Researcher: The target is acylphosphatase from Methanospirillum.

Target sequence: MNTNKKKIVIRGSKVHEVGYRVFLLNCALKAGLSGFSASNQISPEYTQIINVCIEGDNDSIKDFEKEIRENWLVKALVDEISTHPYNKRVINIQDFIQLLYIEILNRALHF

Starting minibinder: SEEEFIEEILKGLQSLFLSVISNGSSSDEEALKKAKKKVIKKMSKSFSPSEKEEVLELFERMFPTILKV

Structure prediction before any mutation:
């Protein structure tokens, strides 16, 4: 069974420090994505950006996109969600969970 | 050994983290309560009462960051 890859870009005045990456990860797990990453970026115009890379079968990608477009985070101020083809490697979702866990530990507990 | 103890604490924290990201919740406080209940049940065979208290205390310090990333 072939998988597809997408890059989703979330832009807004407040999309960082509102729990968005954990929310997106939950959506990815519910949708059944095999690959997932989410990373924060600041643009030159002070717009906050989340770069989301996903991999999965077509139904899983559709479910993920629907969920994130129909159910937005109350604390966030989102201006745009755009979807693009993606042809690079997407990290396995279980590996991303470990990376995010390590990031949270380092930040919260100073490990 | 101290290394084995630290590894068990980190496994407990990882279990709590996985519980939070797997659960939907209507509020931060409810999400914390639900996650703590689930992890306590999973930890009951692996940890002493004092180890459970340490894991839960560390998780509470970690939880605000989970809500922010």
């Amino acid at each position: 069974m072939n998988t597809n890859k997408k890059k989703i870009v979330i832009r807004g005045s407040k999309v960082h420090e509102v729990g968005y990456r954990v929310f997106l990860l939950n959506c990815a797990l519910k949708a059944g994505l095999s690959g997932f990453s989410a990373s924060n970026q600041i643009s030159p115009e002070y717009t906050q950006i989340i770069n989301v890379c996903i991999e999965g079968d077509n139904d899983s990608i559709k479910d993920f996109e629907k969920e994130i477009r129909e159910n937005w985070l109350v604390k966030a101020l989102v201006d745009e969600i755009s979807t693009h083809p993606y042809n690079k490697r997407v990290i396995n979702i279980q590996d991303f969970i470990q990376l995010l866990y390590i990031e949270i530990l380092n930040r919260a507990l100073h490990f | 050994s101290e290394e084995e103890f630290i590894e068990e604490i980190l496994k407990g924290l990882q279990s709590l983290f996985l519980s939070v990201i797997s659960n939907g919740s209507s509020s931060d406080e409810e999400a914390l309560k639900k996650a703590k209940k689930k992890v306590i049940k999973k930890m009951s065979k692996s940890f002493s009462p004092s180890e459970k208290e340490e894991v839960l205390e560390l998780f509470e310090r970690m939880f605000p960051t989970i809500l922010k990333v």

Modeller: Every structure and outcome here reflects a computed view of the interface, not a laboratory measurement.

Researcher: What does Leu67Phe do, in the binder's third helix?

Modeller: It ranks far lower than the starting design, which remains the parent. Leu67 makes a backbone hydrogen bond with target Gly19. With phenylalanine the binder cannot be placed reliably, so no new contacts explain the drop.

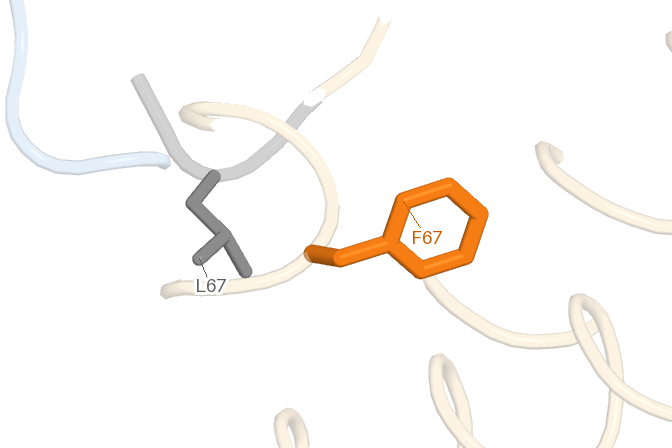
Leu67Phe laid onto the parent's pose, old side chain gray and new orange; target residues, blue in close-ups, are too distant to appear. The close-ups each come from a single predicted structure, whose polar contacts are dashed; only those that persist from model to model count as bonds in the text.

Researcher: And Ile21Pro, in the first helix?

Modeller: The ranking is about the same, so the parent stays. Ile21 rests against target Leu25, Leu29 and Ile97, and its backbone bonds to Asn26. Proline keeps none of this, but binder Leu18 picks up target Leu29 and binder Met62 reaches target Leu105, which may compensate.

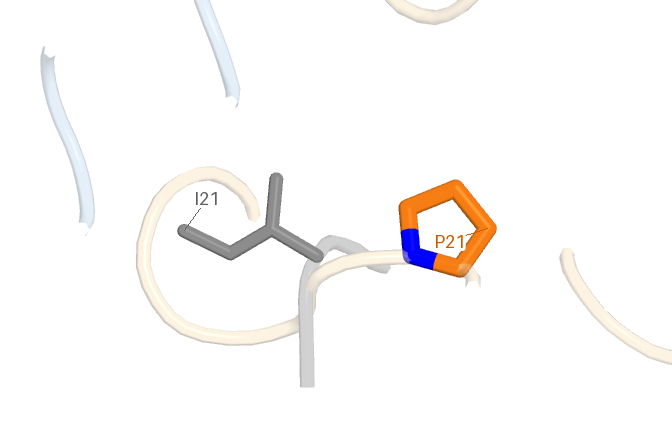
Ile21Pro, with the parent laid onto the new pose and no target residue near enough to draw.

Researcher: What about Met62Phe, in the third helix?

Modeller: The predicted effect is positive, and this becomes the parent. Phenylalanine keeps methionine's contacts with target Tyr101, Ile104 and Ala108 and adds Leu105, which binder Leu10 now also touches. A broad, rigid ring probably covers this hydrophobic helix face better than a flexible chain.

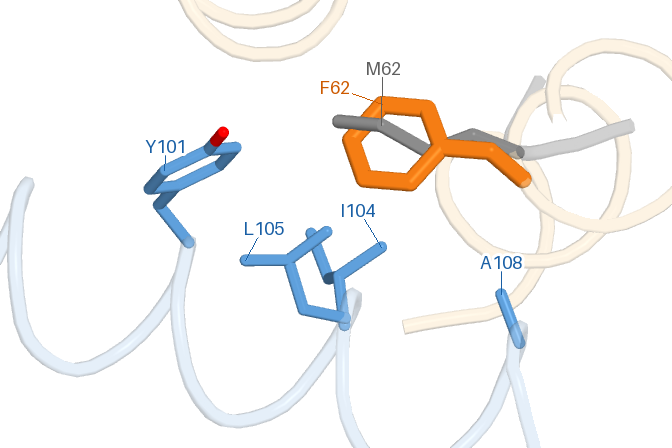
Met62Phe with target Tyr101, Ile104, Leu105 and Ala108.

Researcher: One turn along, how does Thr65Val fare?

Modeller: It ranks higher and is carried forward. Threonine lies against target Ile104 and Arg107, and valine adds Ala108. Exchanging a hydroxyl for a methyl keeps the branched shape and plausibly suits these largely nonpolar surroundings. Elsewhere, binder Lys68 meets target Glu17, while binder Gln14 loses its backbone hydrogen bond to target Tyr101.

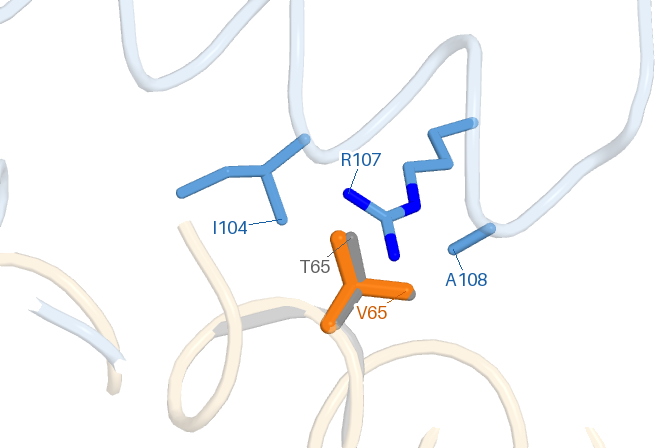
Thr65Val with target Ile104, Arg107 and Ala108.

Researcher: What of Ile21Phe+Ser26Ile+Ile66Lys, spanning the first helix, the following loop and the third helix?

Modeller: Predicted affinity is much lower. In the parent, Ile21 sits on its hydrophobic patch, Ser26 grazes target Val22 and Phe23, and Ile66 leans on target Ile104. The new design has no dependable placement. A charge beside target Ile104 could be costly, but no single replacement can be blamed.

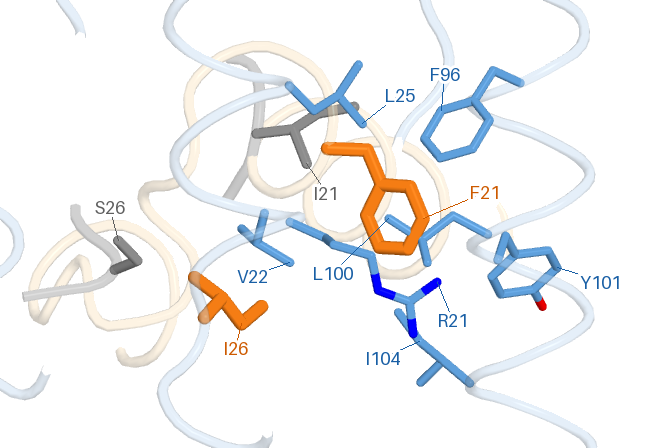
Ile21Phe and Ser26Ile laid onto the parent's pose, with target residues including Val22, Leu25, Leu100 and Tyr101.

Researcher: And Ser15Lys, in the first helix?

Modeller: The predicted effect is neutral, and serine stays. Neither side chain holds a contact with the target, which probably explains why added length and charge matter little.

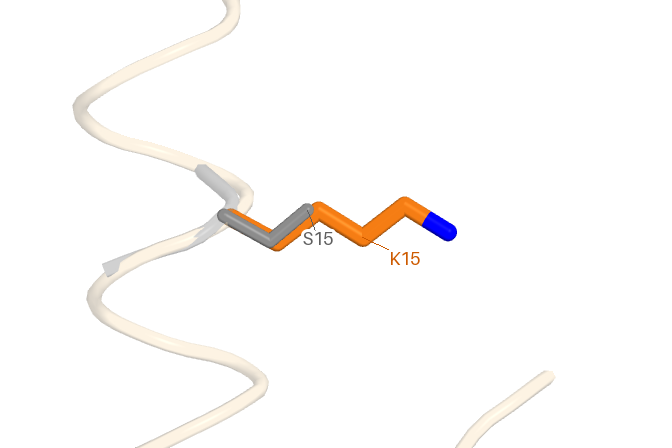
Ser15Lys, with no target residue close enough to show.

Researcher: What happens with Val69Thr, at the binder's C-terminus?

Modeller: It ranks about level with the parent and is not kept. Both residues touch target Leu100 and Ile104 and pair backbones with Arg21. Threonine loses another hydrogen bond to target Arg21, but gains one to Arg107 and a contact with Val22, apparently an even trade.

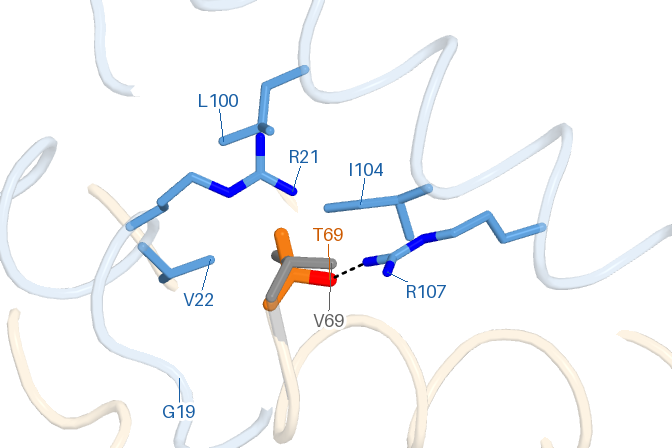
Val69Thr with target Gly19, Arg21, Val22, Leu100, Ile104 and Arg107.

Researcher: How about Ile21Ala?

Modeller: That is expected to hurt badly. Alanine retains only target Leu25, giving up Leu29, Ile97 and the backbone bond to Asn26. Lost packing alone cannot be the explanation, since proline is tolerated. The difference may be that no other binder residue gains a contact here.

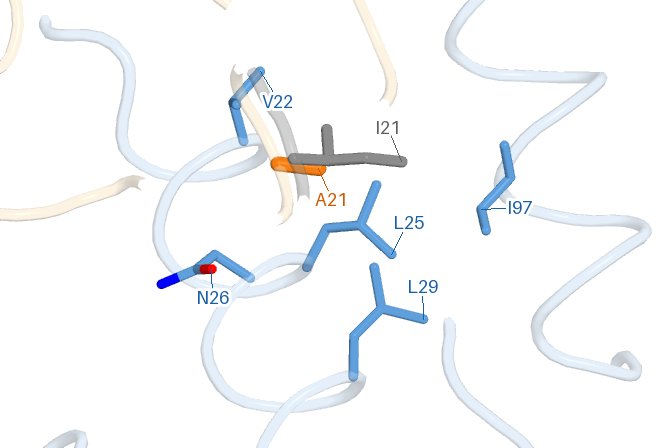
Ile21Ala with target Val22, Leu25, Asn26, Leu29 and Ile97.

Researcher: What about Ile9Leu+Leu32Asn+Lys42Glu, across the first two helices?

Modeller: Together they are expected to help, and this design becomes the parent. None of these positions has a lasting target contact before or after. Binder Gln14 regains its backbone bond to target Tyr101, while binder Ile21 loses target Leu29 and Ile97. The contacts do not clearly explain the gain, and no replacement can take individual credit.

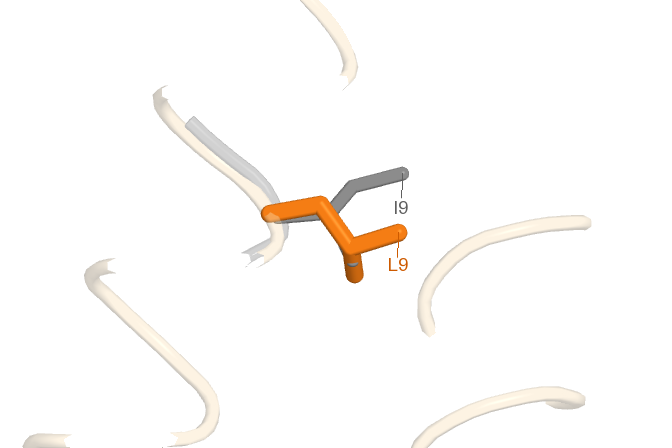
Ile9Leu, with no target residue within drawing range.

Researcher: And Val20Tyr+Gly24Trp+Arg61Trp, in the first helix, the loop and the third helix?

Modeller: The predicted effect is strongly negative. The original residues only brush the target. Tyr20 finds no stable partner, Trp24 lies on target Val22 and Phe23, and Trp61 meets target Phe111. Binder Leu18 and Ile66 also gain contacts, but Leu10 loses target Leu105, Phe62 loses target Ala108, and Gln14 loses its backbone bond to target Tyr101. The added bulk may collectively disturb the central packing.

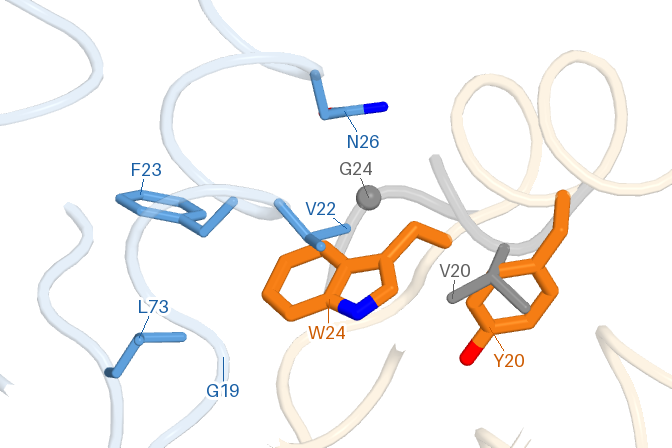
Gly24Trp and Val20Tyr with target Gly19, Val22, Phe23, Asn26 and Leu73.

Researcher: How does Phe17Ser+Leu18Phe+Phe62Ile fare, in the first and third helices?

Modeller: It ranks far lower. Phe17 nestles among target Ile97, Leu100, Tyr101 and Ile104, whereas serine hydrogen-bonds to Asn26 and Tyr101. Position 18 goes from skimming target Ile97 to resting on Leu29, and Ile62 keeps only target Leu105 and Ala108. Binder Leu10 and Gln14 lose their hydrogen bonds to the target. New contacts, including some from binder Ile66 and Val69, seem a poor substitute for the original rings, though the effects cannot be separated.

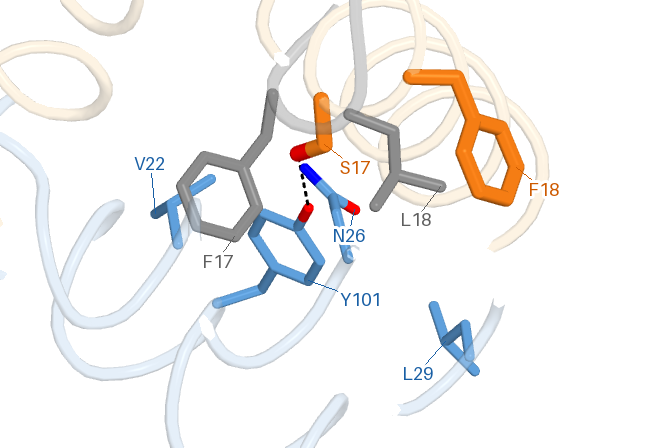
Phe17Ser and Leu18Phe, with the parent laid onto the new pose, beside target Val22, Asn26, Leu29 and Tyr101.

Researcher: What does Ile21Ala do on the current parent?

Modeller: Predicted affinity is lower, though the drop is smaller than before. Isoleucine now holds only target Leu25 and the backbone bond to Asn26, and alanine keeps both, so there may be less to lose. Binder Lys68 lets go of target Glu17, but the local contacts leave the penalty unexplained.

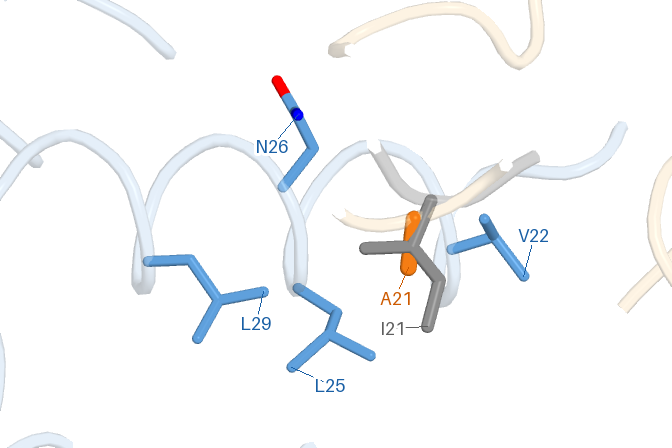
Ile21Ala with target Val22, Leu25, Asn26 and Leu29.

Researcher: And Leu10Lys, in the first helix?

Modeller: Its predicted effect is negative. Lysine preserves the backbone bond to target Tyr101 but loses leucine's contact with Leu105, and binder Gln14's backbone bond to target Tyr101 disappears. A charged side chain probably suits this hydrophobic spot less well.

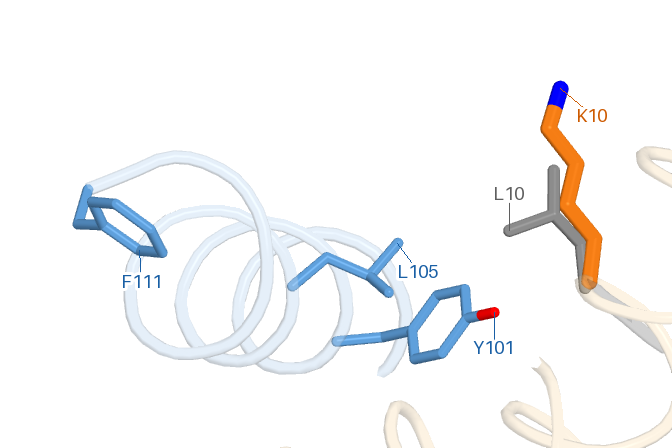
Leu10Lys with target Tyr101, Leu105 and Phe111.

Researcher: What about Ile21Met?

Modeller: This design ranks lower. Methionine keeps target Leu25 and the bond to Asn26, and also reaches Val22, Leu29 and Ile97. Wider contact evidently does not guarantee a better prediction. Ordering a flexible side chain may carry a cost, but that is only an inference.

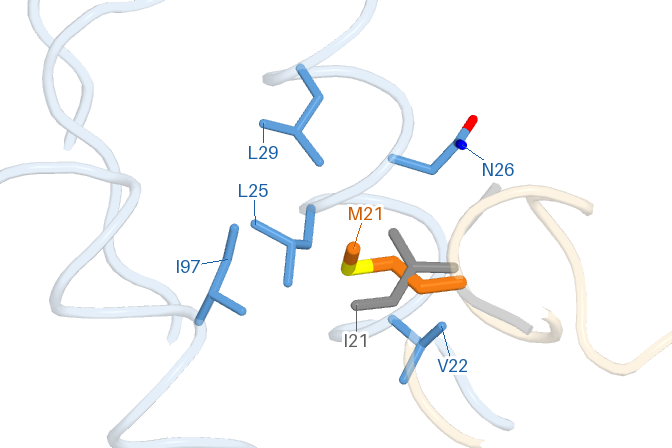
Ile21Met with target Val22, Leu25, Asn26, Leu29 and Ile97.

Researcher: How about Leu18Met+Val20Phe+Val69Phe, in the first helix and at the terminus?

Modeller: The combination is expected to hurt greatly. Met18 settles on target Ile97, which leucine only grazes, while Phe20 loses valine's faint touch on target Val22. Phe69 retains the terminal contacts and adds packing against target Arg21, Glu103 and Arg107. These contacts neither explain the drop nor single out a cause.

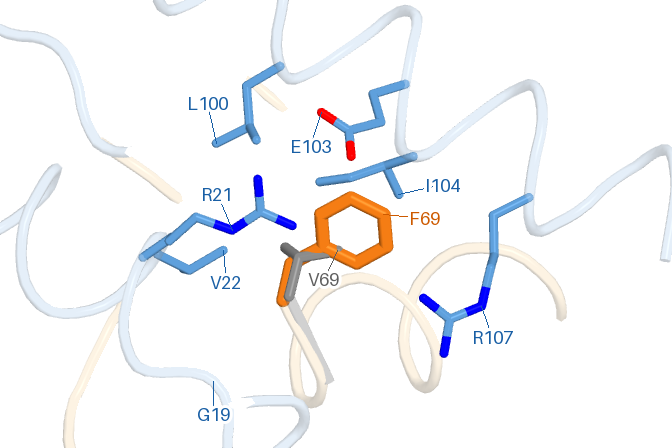
Val69Phe with target residues including Arg21, Leu100, Glu103, Ile104 and Arg107.

Researcher: And Leu67Gln, in the third helix?

Modeller: Predicted affinity is lower. Both residues make the same backbone bond with target Gly19, so the contacts offer no reason. Since phenylalanine also ranks lower here, leucine may help shape the binder's own helix end.

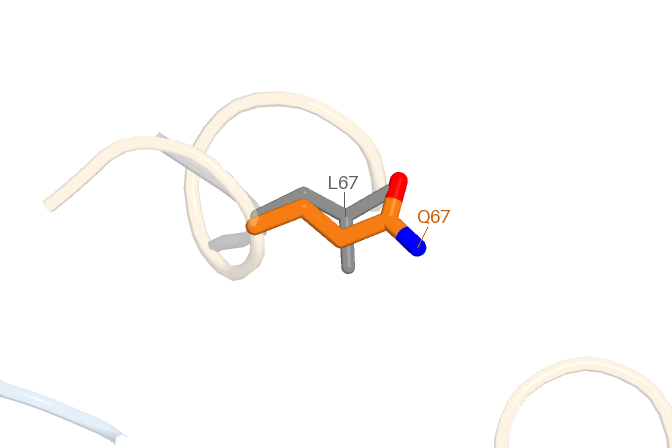
Leu67Gln, with no target residue near enough to appear.

Researcher: What does Gln14Glu+Phe17Gln+Ile21His do, along the first helix?

Modeller: It ranks far lower. In the parent, Gln14 hydrogen-bonds to target Gln98 and Tyr101, Phe17 covers the patch around target Leu100, and Ile21 touches target Leu25. No trustworthy arrangement emerges for the new design. Making this face more polar plausibly undermines its packing, although the individual effects are unknown.

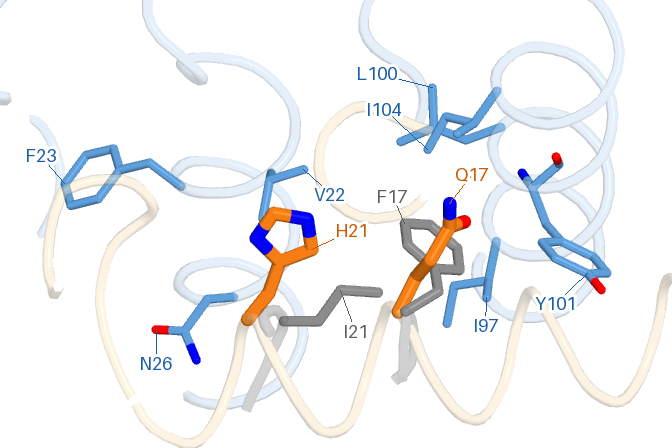
Phe17Gln and Ile21His laid onto the parent's pose, with target residues including Asn26, Ile97, Leu100, Tyr101 and Ile104.

Researcher: Which design is best overall?

Modeller: The one carrying Ile9Leu+Leu32Asn+Lys42Glu+Met62Phe+Thr65Val. It ranks far higher than the start, and its interface is confidently predicted.

Final sequence: SEEEFIEELLKGLQSLFLSVISNGSSSDEEANKKAKKKVIKEMSKSFSPSEKEEVLELFERFFPVILKV

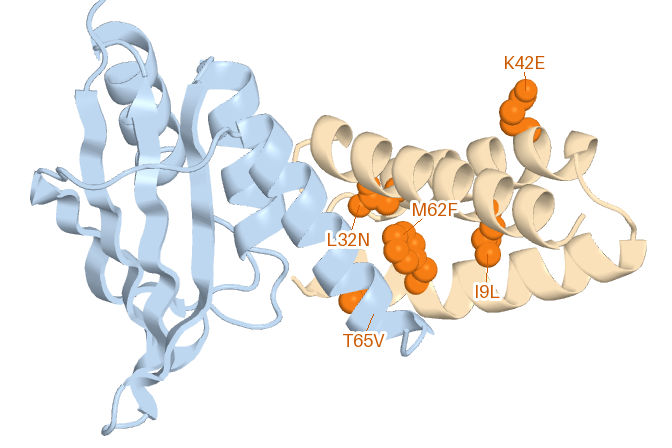
The final complex, target pale blue and binder pale orange, with side chains that differ from the start as orange spheres.

Researcher: What does this target want from a binder?

Modeller: The predictions favor hydrophobic coverage of the target helix from Ile97 to Leu109. On the binder, that means aromatic rings at 17 and 62, valine at 65 and leucine at 10, supported by Leu13, Leu58 and Ile66. Binder Gln14 adds hydrogen bonds to target Gln98 and Tyr101.

Binder residues 67 to 69 pair their backbone with target Val18, Gly19 and Arg21. There the predictions prefer leucine at 67 and accept valine or threonine at 69. At binder position 21 they favor isoleucine over alanine or methionine, with proline tolerated in the starting design.

They disfavor lysine at binder position 10, combinations that make the hydrophobic face polar, and combinations that add bulky aromatics around its edges, even when those bring new contacts.